# Designing a minibinder against a Segetibacter response regulatory domain

The starting design is a 65-residue helical minibinder that rests its first and third helices against the target, a response regulatory domain-containing protein from Segetibacter.

Target sequence: MGLGTVFEEQVEVTAKPRSMTNNVYKDAYPGLLEKVVLSVDDNEMNQLVIAKIMTNAGMKTVTVPNGAEAIKKLKEGLKPDFILMDLEMPVMNGMEASEFIRRNISSQIPIIINSGSVSDVQKWRLRRLGIDEFLEKPYSMKDVFSKLSKYAAVCPA

Starting binder sequence: QPESPEVREALEEFGEIIEALARRYGGPEAIERFKEEFRRLLREYFAQGKDSNQAAQAMVSYYSQ

The predicted pose of the binder on its target:
């Protein structure tokens, strides 16, 4: 009952405000443990940061460099719990990929837009596809995990 | 002078990524400069109540444009 939240801390030292948040995200967002994110971004360095961020909640990340590869993975049977979609990519951009996925693959898999900026026109178009979650960079771990946790409780059901 | 535990932890967590960023956009001689830049960014972000992942994202975004 109060096991994990009460006895977790030994009160040995003075109660300094050390924010030890890296290890606590798994405890704070247990619904994300072992969930799979399909991360779609053409920037290899972004993908490294994204994968590192997701490990803080015990998540697994599958990375692809563009929309076409994302669609290929989904058609091959990948069942991600979430899709993190960048908008600006070569080959197939995030708007095109999002439209294809909603029309041809799944109306239900949560797509979260991960971009440095999203114009009002782009937001309007995405909302018409049922995509209303945006993570504007740079986002905190609390921001991303709270958004994903919302869908972890709903999406599997 | 002493580095805060939070900054040290963030450098341990993101250090390989910052080195990769340095090699890609500045060359191997830039690694220490990129790490020092990341330290300054971490201190600034922590003072604003932001976290290390925001600092890492910002630095990658700046160089990746």
């Amino acid at each position: 009952m109060g096991l994990g939240t009460v006895f977790e801390e030994q009160v040995e030292v003075t109660a300094k405000p050390r924010s030890m948040t890296n290890n606590v995200y798994k405890d704070a967002y247990p619904g994300l443990l072992e969930k799979v994110v399909l991360s779609v971004d053409d920037n290899e360095m972004n993908q490294l940061v994204i994968a590192k961020i997701m490990t803080n909640a015990g998540m697994k990340t599958v990375t692809v460099p563009n929309g076409a590869e994302a669609i290929k993975k989904l058609k091959e049977g990948l069942k991600p719990d979430f899709i993190l979609m960048d908008l600006e990519m070569p080959v197939m951009n995030g708007m095109e990929a999002s439209e294809f996925i909603r029309r041809n693959i799944s109306s239900q898999i949560p797509i979260i837009i991960n971009s440095g900026s999203v114009s009002d026109v782009q937001k309007w178009r995405l909302r018409r596809l049922g995509i209303d979650e945006f993570l504007e960079k740079p986002y905190s771990m609390k921001d991303v995990f709270s958004k994903l946790s919302k869908y972890a409780a709903v999406c599997p059901a | 002078q002493p580095e805060s535990p939070e900054v040290r932890e963030a450098l341990e967590e993101f250090g390989e990524i910052i080195e990769a960023l340095a090699r890609r956009y500045g060359g191997p001689e830039a690694i220490e400069r990129f790490k020092e830049e990341f330290r300054r960014l971490l201190r600034e972000y922590f003072a604003q109540g932001k976290d290390s992942n925001q600092a890492a994202q910002a630095m990658v975004s700046y160089y990746s444009q």

Binder helix 1 lies along the target helix bearing Glu44, Met45, Leu48, Val49 and Lys52. Helix 3 shares that surface and, with the preceding loop, reaches the target's Pro138 to Met141 segment.

All structures and binding outcomes here are computed, not measured. Each design is built on, and compared with, the current lead, initially the starting design. Substitutions always refer to the binder.

## p.Ile17Glu and p.Leu21Phe

Q: In helix 1, Ile17 lies against target Leu48 and Val49, and Leu21 against target Met45. What follows from glutamate and phenylalanine here?

A: Predicted affinity decreases sharply, and the binder cannot be placed reliably. A charge on a hydrophobic surface is probably costly, and the ring may fit poorly too. The starting design stays the current lead.

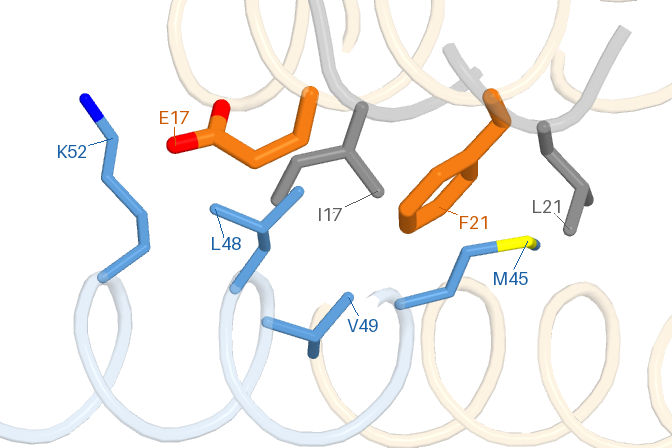
Substitutions p.Ile17Glu and p.Leu21Phe near target Met45, Leu48, Val49 and Lys52, with old side chains gray, new ones orange and target residues blue. These views use one predicted model apiece and draw its polar contacts as dashes; some don't hold up in repeat predictions, and the text doesn't count them.

## p.Glu13Lys and p.Gln54Gly

Q: Glu13 touches target Lys52 and hydrogen-bonds to target Asn56. Gln54 covers target Pro138 to Ser140, bonding to the Pro138 backbone. How do lysine and glycine compare?

A: Predicted binding is greatly reduced, again without a trustworthy binding position. Lysine may repel target Lys52, while glycine removes a packing side chain and may loosen helix 3. Neither is kept.

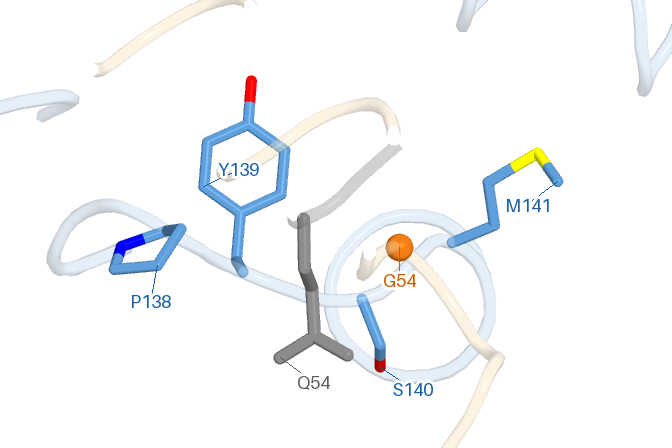
Substitution p.Gln54Gly, overlaid on the earlier pose, beside target Pro138 to Met141.

## p.Glu13Asp and p.Phe14Trp

Q: Glu13 and Phe14 both lean on target Lys52. What happens with a shorter acid and a larger ring?

A: Predicted affinity increases. Asp13 forms a salt bridge and a backbone hydrogen bond with target Lys52. Trp14 extends to target Val49, which binder Val60 now touches too. Better charge pairing or broader packing could explain the gain. This design becomes the current lead.

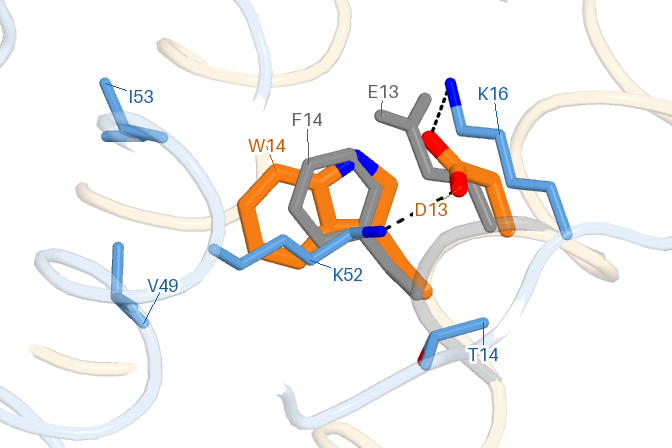
Substitutions p.Glu13Asp and p.Phe14Trp near target Val49, Lys52 and Ile53, with the old binder overlaid on the new pose.

## p.Leu11Met and p.Trp14Phe

Q: Leu11 has no lasting target contact, while Trp14 covers target Val49 and Lys52. What do methionine and a return to phenylalanine do?

A: Predicted binding is essentially unchanged. Met11 stays clear of the target, Phe14 touches only target Lys52, and binder Glu9 picks up target Met20. Either ring seems acceptable, hinting that Asp13 mattered in the earlier gain. The current lead retains Leu11 and Trp14.

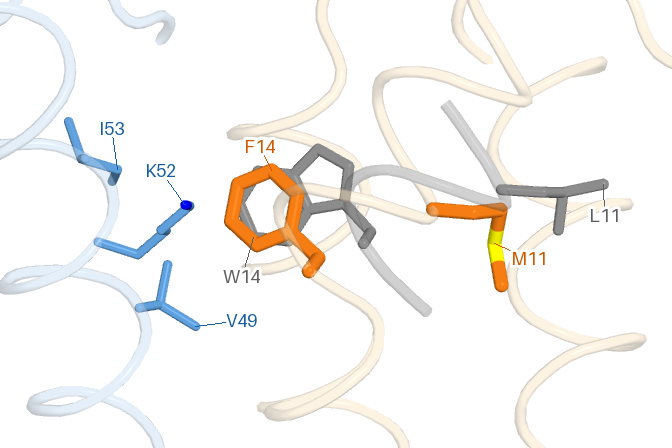
Substitutions p.Trp14Phe and p.Leu11Met, with target Val49, Lys52 and Ile53.

## p.Tyr45Gln and p.Gln57Glu

Q: Tyr45, in helix 2, lies off the interface. Gln57 meets target Ile53, Pro138 and Tyr139, hydrogen-bonding to the Tyr139 backbone. How does the pair fare?

A: It is predicted to be strongly deleterious and is dropped. The binder shifts, Glu57 touches only target Val49, and binder Arg24 loses its salt bridge. Glutamate lacks glutamine's hydrogen-bond donor, a plausible cause, though losing Tyr45 might also disturb the fold.

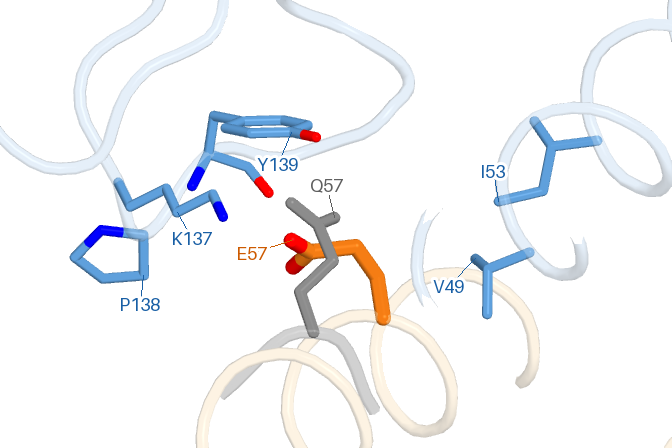
Substitution p.Gln57Glu among target Val49, Ile53 and Lys137 to Tyr139.

## p.Asp13Asn and p.Ile17Val

Q: Asp13 pairs with target Lys52, and Ile17 spans target Leu48, Val49 and Lys52. What comes of two conservative substitutions?

A: Predicted affinity decreases. Asn13 keeps the backbone hydrogen bond but cannot form the salt bridge, and Val17 reaches only target Leu48. Lost charge and lost reach may both contribute. The current lead stands.

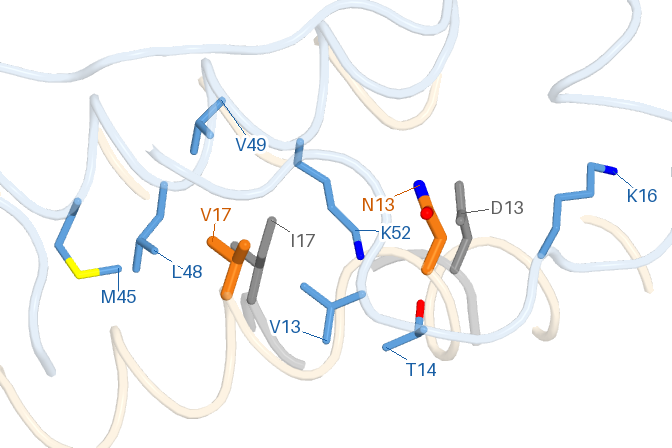
Substitutions p.Ile17Val and p.Asp13Asn near target Leu48, Val49 and Lys52.

## p.Asn53Arg and p.Gln57Arg

Q: Asn53 sits against target Ile53 and Met141, and Gln57 bonds to the target's Tyr139 backbone. What if both become arginine?

A: Predicted binding is much reduced, so neither is retained. The binder moves: Arg53 bonds to target Tyr25, while Arg57 leaves target Tyr139 for Val49, Ile53 and Met141. Long, charged side chains probably suit this largely nonpolar patch poorly.

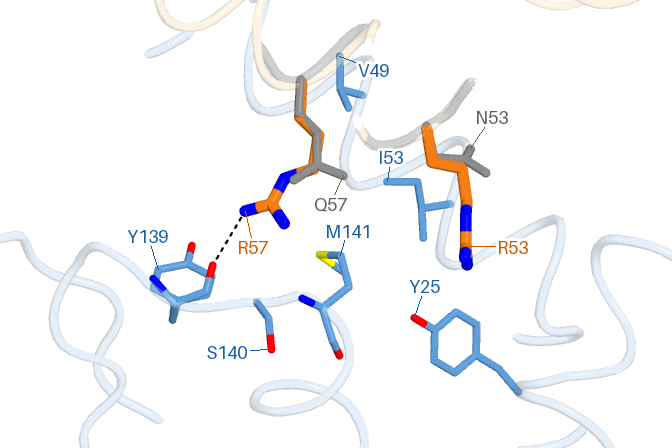
Substitutions p.Gln57Arg and p.Asn53Arg near target Tyr25, Ile53, Tyr139 and Met141, with the old binder overlaid on the new pose.

## p.Trp14Glu and p.Val60Ile

Q: Trp14 covers target Val49 and Lys52, and Val60 contacts target Met45, Asn46 and Val49. How do glutamate and isoleucine perform?

A: Predicted affinity decreases steeply. Glu14 only grazes target Lys52, binder Asp13 loses its salt bridge, and Ile60 retains just target Met45. The ring may help position that lysine, although isoleucine could share the blame. Both are discarded.

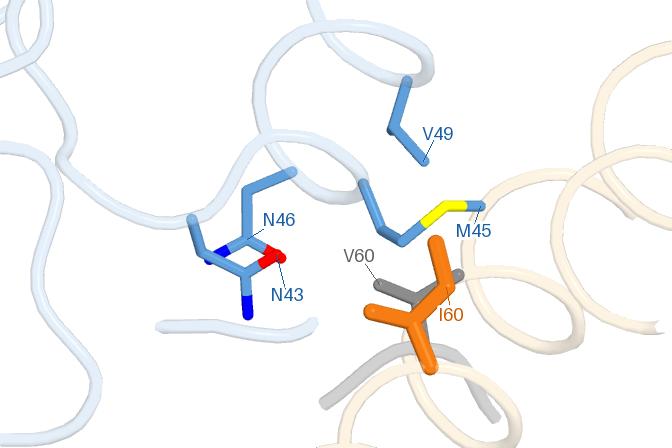
Substitution p.Val60Ile beside target Asn43, Met45, Asn46 and Val49.

## p.Glu12Leu and p.Ser64His

Q: Glu12 makes no persistent target contact, and Ser64 hydrogen-bonds to target Asn43. What is the effect of leucine and histidine?

A: The pair is predicted to be neutral and is not adopted. His64 preserves the bond and adds packing on target Asn43, while Leu12 makes a backbone hydrogen bond with target Arg18. These peripheral sites appear tolerant.

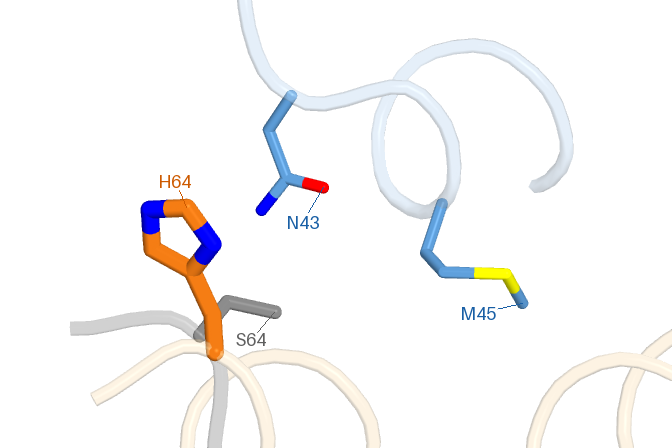
Substitution p.Ser64His beside target Asn43 and Met45.

## p.Glu16Gly and p.Gln57Glu

Q: Glu16 brushes target Val13 and Thr14, while Gln57 bonds to the target's Tyr139 backbone. What does glutamate at 57 do alongside glycine at 16?

A: Predicted binding is heavily reduced, leaving the current lead in place. Gly16 has no regular contact. Glu57 lies against target Lys137 to Tyr139 without the hydrogen bond. Another loss with Glu57 points toward that bond, though glycine may also weaken helix 1.

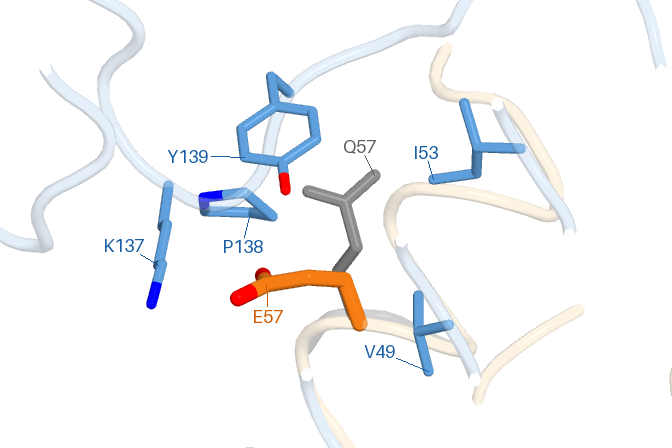
Substitution p.Gln57Glu near target Lys137, Pro138 and Tyr139.

## p.Arg24Val and p.Val60Ile

Q: Arg24 forms a salt bridge with target Glu44 and, like Val60, touches target Met45. What results from valine at 24 and isoleucine at 60?

A: Predicted affinity decreases. Val24 gives up the salt bridge and scarcely reaches target Met45, while Ile60 again loses target Asn46 and Val49. Either loss could be responsible, and neither substitution is kept.

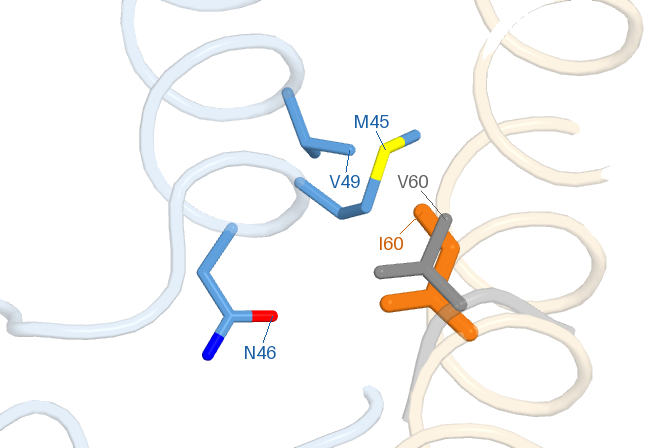
Substitution p.Val60Ile with target Met45, Asn46 and Val49.

## p.Arg24Lys and p.Asn53Leu

Q: Arg24 pairs with target Glu44, and Asn53 lies against target Ile53 and Met141. How do lysine and leucine compare?

A: Predicted binding is greatly improved. Lys24 keeps the salt bridge, and Leu53 nestles among target Ile53, Tyr139, Ser140 and Met141. Binder Trp14 gains target Ile53, and Gln57 adds a hydrogen bond to target Tyr139. Leucine plausibly suits this hydrophobic hollow better than an amide, although the substitutions are not separated here. Both enter the current lead.

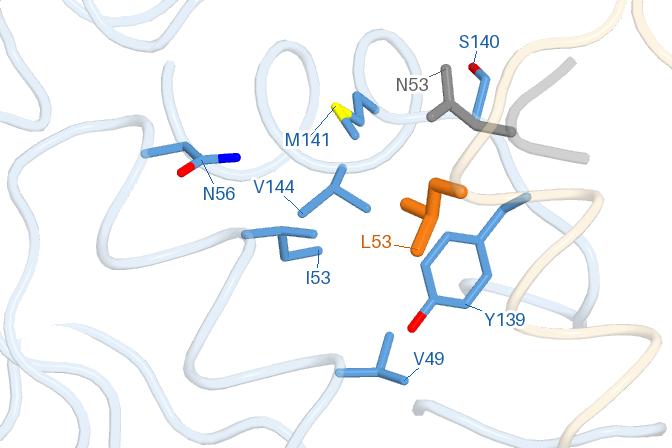
Substitution p.Asn53Leu among target Ile53, Tyr139, Ser140 and Met141.

## p.Asp13Ala and p.Leu53Asn

Q: Asp13 pairs with target Lys52, and Leu53 occupies the hollow by target Met141. What happens with alanine and the original asparagine?

A: The combination is predicted to be highly deleterious. Ala13 keeps only the backbone hydrogen bond. Asn53 bonds to the target's Tyr139 backbone but packs less widely, so that bond apparently cannot offset the lost charge and nonpolar contact. The current lead holds.

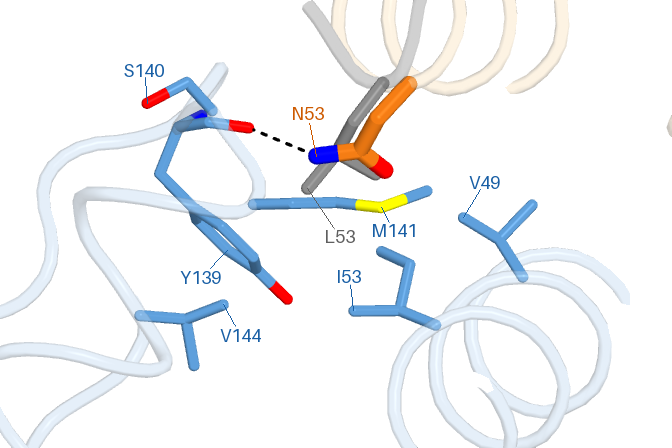
Substitution p.Leu53Asn near target Ile53, Tyr139, Ser140 and Met141.

## p.Ser4Glu and p.Leu21Lys

Q: Ser4, in the opening loop, is clear of the target, and Leu21 rests on target Met45. What do charges here bring?

A: Predicted affinity decreases markedly, and both are set aside. Glu4 stays clear. Lys21 still touches target Met45, but binder Ala20 and Lys24 no longer do, and Asp13 loses its salt bridge. A charge at 21 probably unsettles the packing of helix 1.

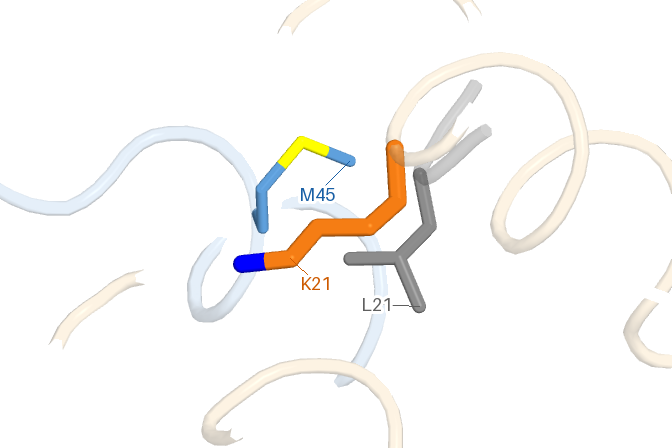
Substitution p.Leu21Lys beside target Met45.

## p.Pro5Ala and p.Gln54Glu

Q: Pro5 lies away from the interface, while Gln54 now simply packs along target Pro138 to Ser140. How do alanine and glutamate fare?

A: Predicted binding is about the same, so the current lead remains. Ala5 makes no sustained contact, and Glu54 keeps target Tyr139 and Ser140. Binder Asp13 and Trp14 also reach target Met20. Position 54 seems able to pack with either an amide or an acid.

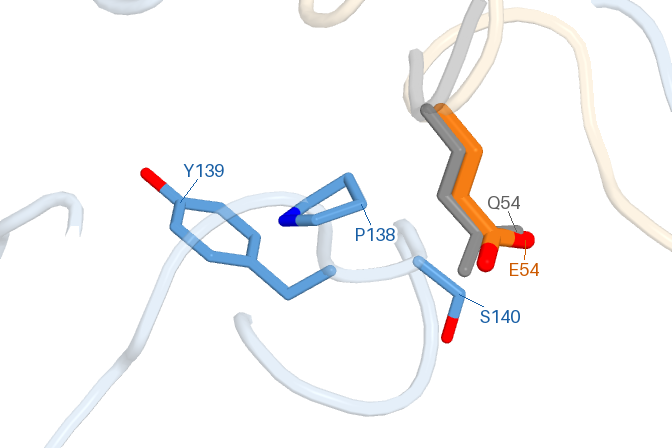
Substitution p.Gln54Glu beside target Pro138, Tyr139 and Ser140.

## p.Ser4His and p.Pro5Arg

Q: Neither Ser4 nor Pro5 consistently touches the target. What do larger side chains do?

A: They are predicted to be neutral and are not carried forward. Neither settles against the target, which probably explains the tolerance. Binder Asp13 gains contact with target Met20, to no evident benefit.

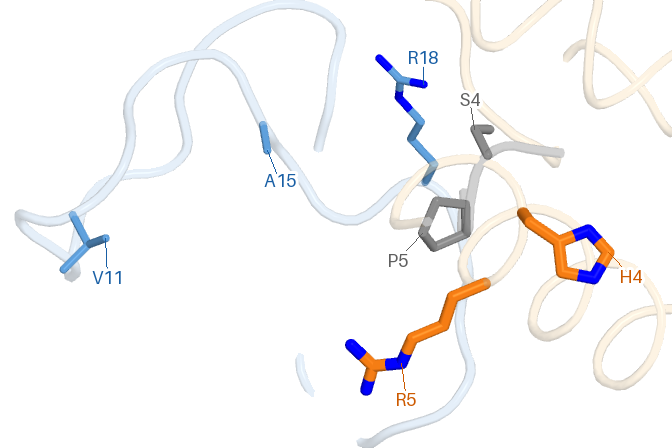
Substitutions p.Pro5Arg and p.Ser4His, with target Val11, Ala15 and Arg18.

## p.Tyr25Lys and p.Leu53Met

Q: Tyr25 skims target Met45, and Leu53 contacts target Ile53 and Tyr139 to Met141. What follows from lysine and methionine?

A: Predicted binding is reduced. Lys25 leaves the target, while Met53 trades target Ser140 for Val49 and Val144. The contacts do not readily explain the decline; methionine's flexibility or the missing tyrosine might. The current lead is retained.

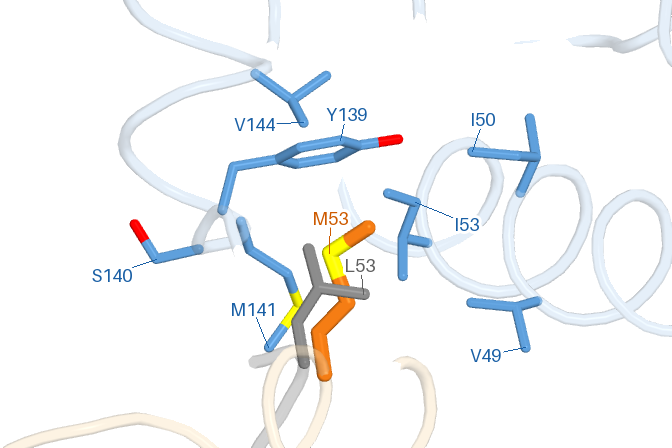
Substitution p.Leu53Met among target Val49, Ile53, Tyr139, Met141 and Val144.

## p.Glu6Tyr and p.Lys24Arg

Q: Glu6 lightly touches target Arg18, and Lys24 pairs with target Glu44 beside Met45. What do tyrosine and a return to arginine do?

A: Predicted affinity holds about level, and neither is adopted. The binder shifts, Tyr6 meets target Lys16, and Arg24 maintains the salt bridge. Either basic residue seems to serve, suggesting that Leu53 supplied most of the gain it shared with Lys24.

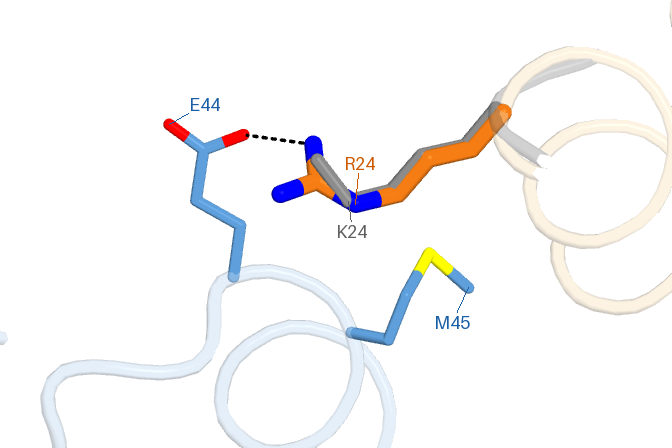
Substitution p.Lys24Arg beside target Glu44 and Met45.

## The resulting design

The best design overall carries p.Glu13Asp, p.Phe14Trp, p.Arg24Lys and p.Asn53Leu. Its interface is modelled with confidence, and its predicted binding is greatly improved over the start.

Final binder sequence: QPESPEVREALEDWGEIIEALARKYGGPEAIERFKEEFRRLLREYFAQGKDSLQAAQAMVSYYSQ

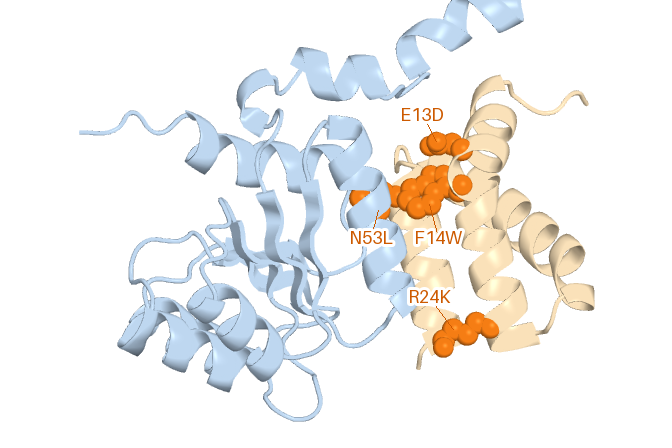
The whole final complex, with the target pale blue, the binder pale orange and side chains that differ from the start as orange spheres.

## What this target wants from a binder

Because substitutions came in pairs, these preferences are inferences. Along helix 1, the predictions favor a hydrophobic strip: tryptophan or phenylalanine at 14 by target Lys52, isoleucine at 17 over target Leu48 and Val49, and Ala20 and Leu21 on target Met45. Complementary charges flank it, with aspartate at 13 for target Lys52 and lysine or arginine at 24 for target Glu44.

In helix 3, they favor leucine at 53 between target Ile53 and Met141, glutamine at 57 to bond with the target's Tyr139 backbone, and valine at 60 on target Met45. Position 54 accepts glutamine or glutamate, and 64 accepts serine or histidine to bond with target Asn43. Binder Asp51, never varied, bonds to the target's Met141 backbone.

The predictions argue against charges at 14, 17, 21, 53 or 57, against losing the acid at 13 or the base at 24, and against glycine within the contacting helices. Even hydrophobic swaps need care: valine at 17, phenylalanine at 21, methionine at 53 and isoleucine at 60 appear only in designs with reduced predicted binding.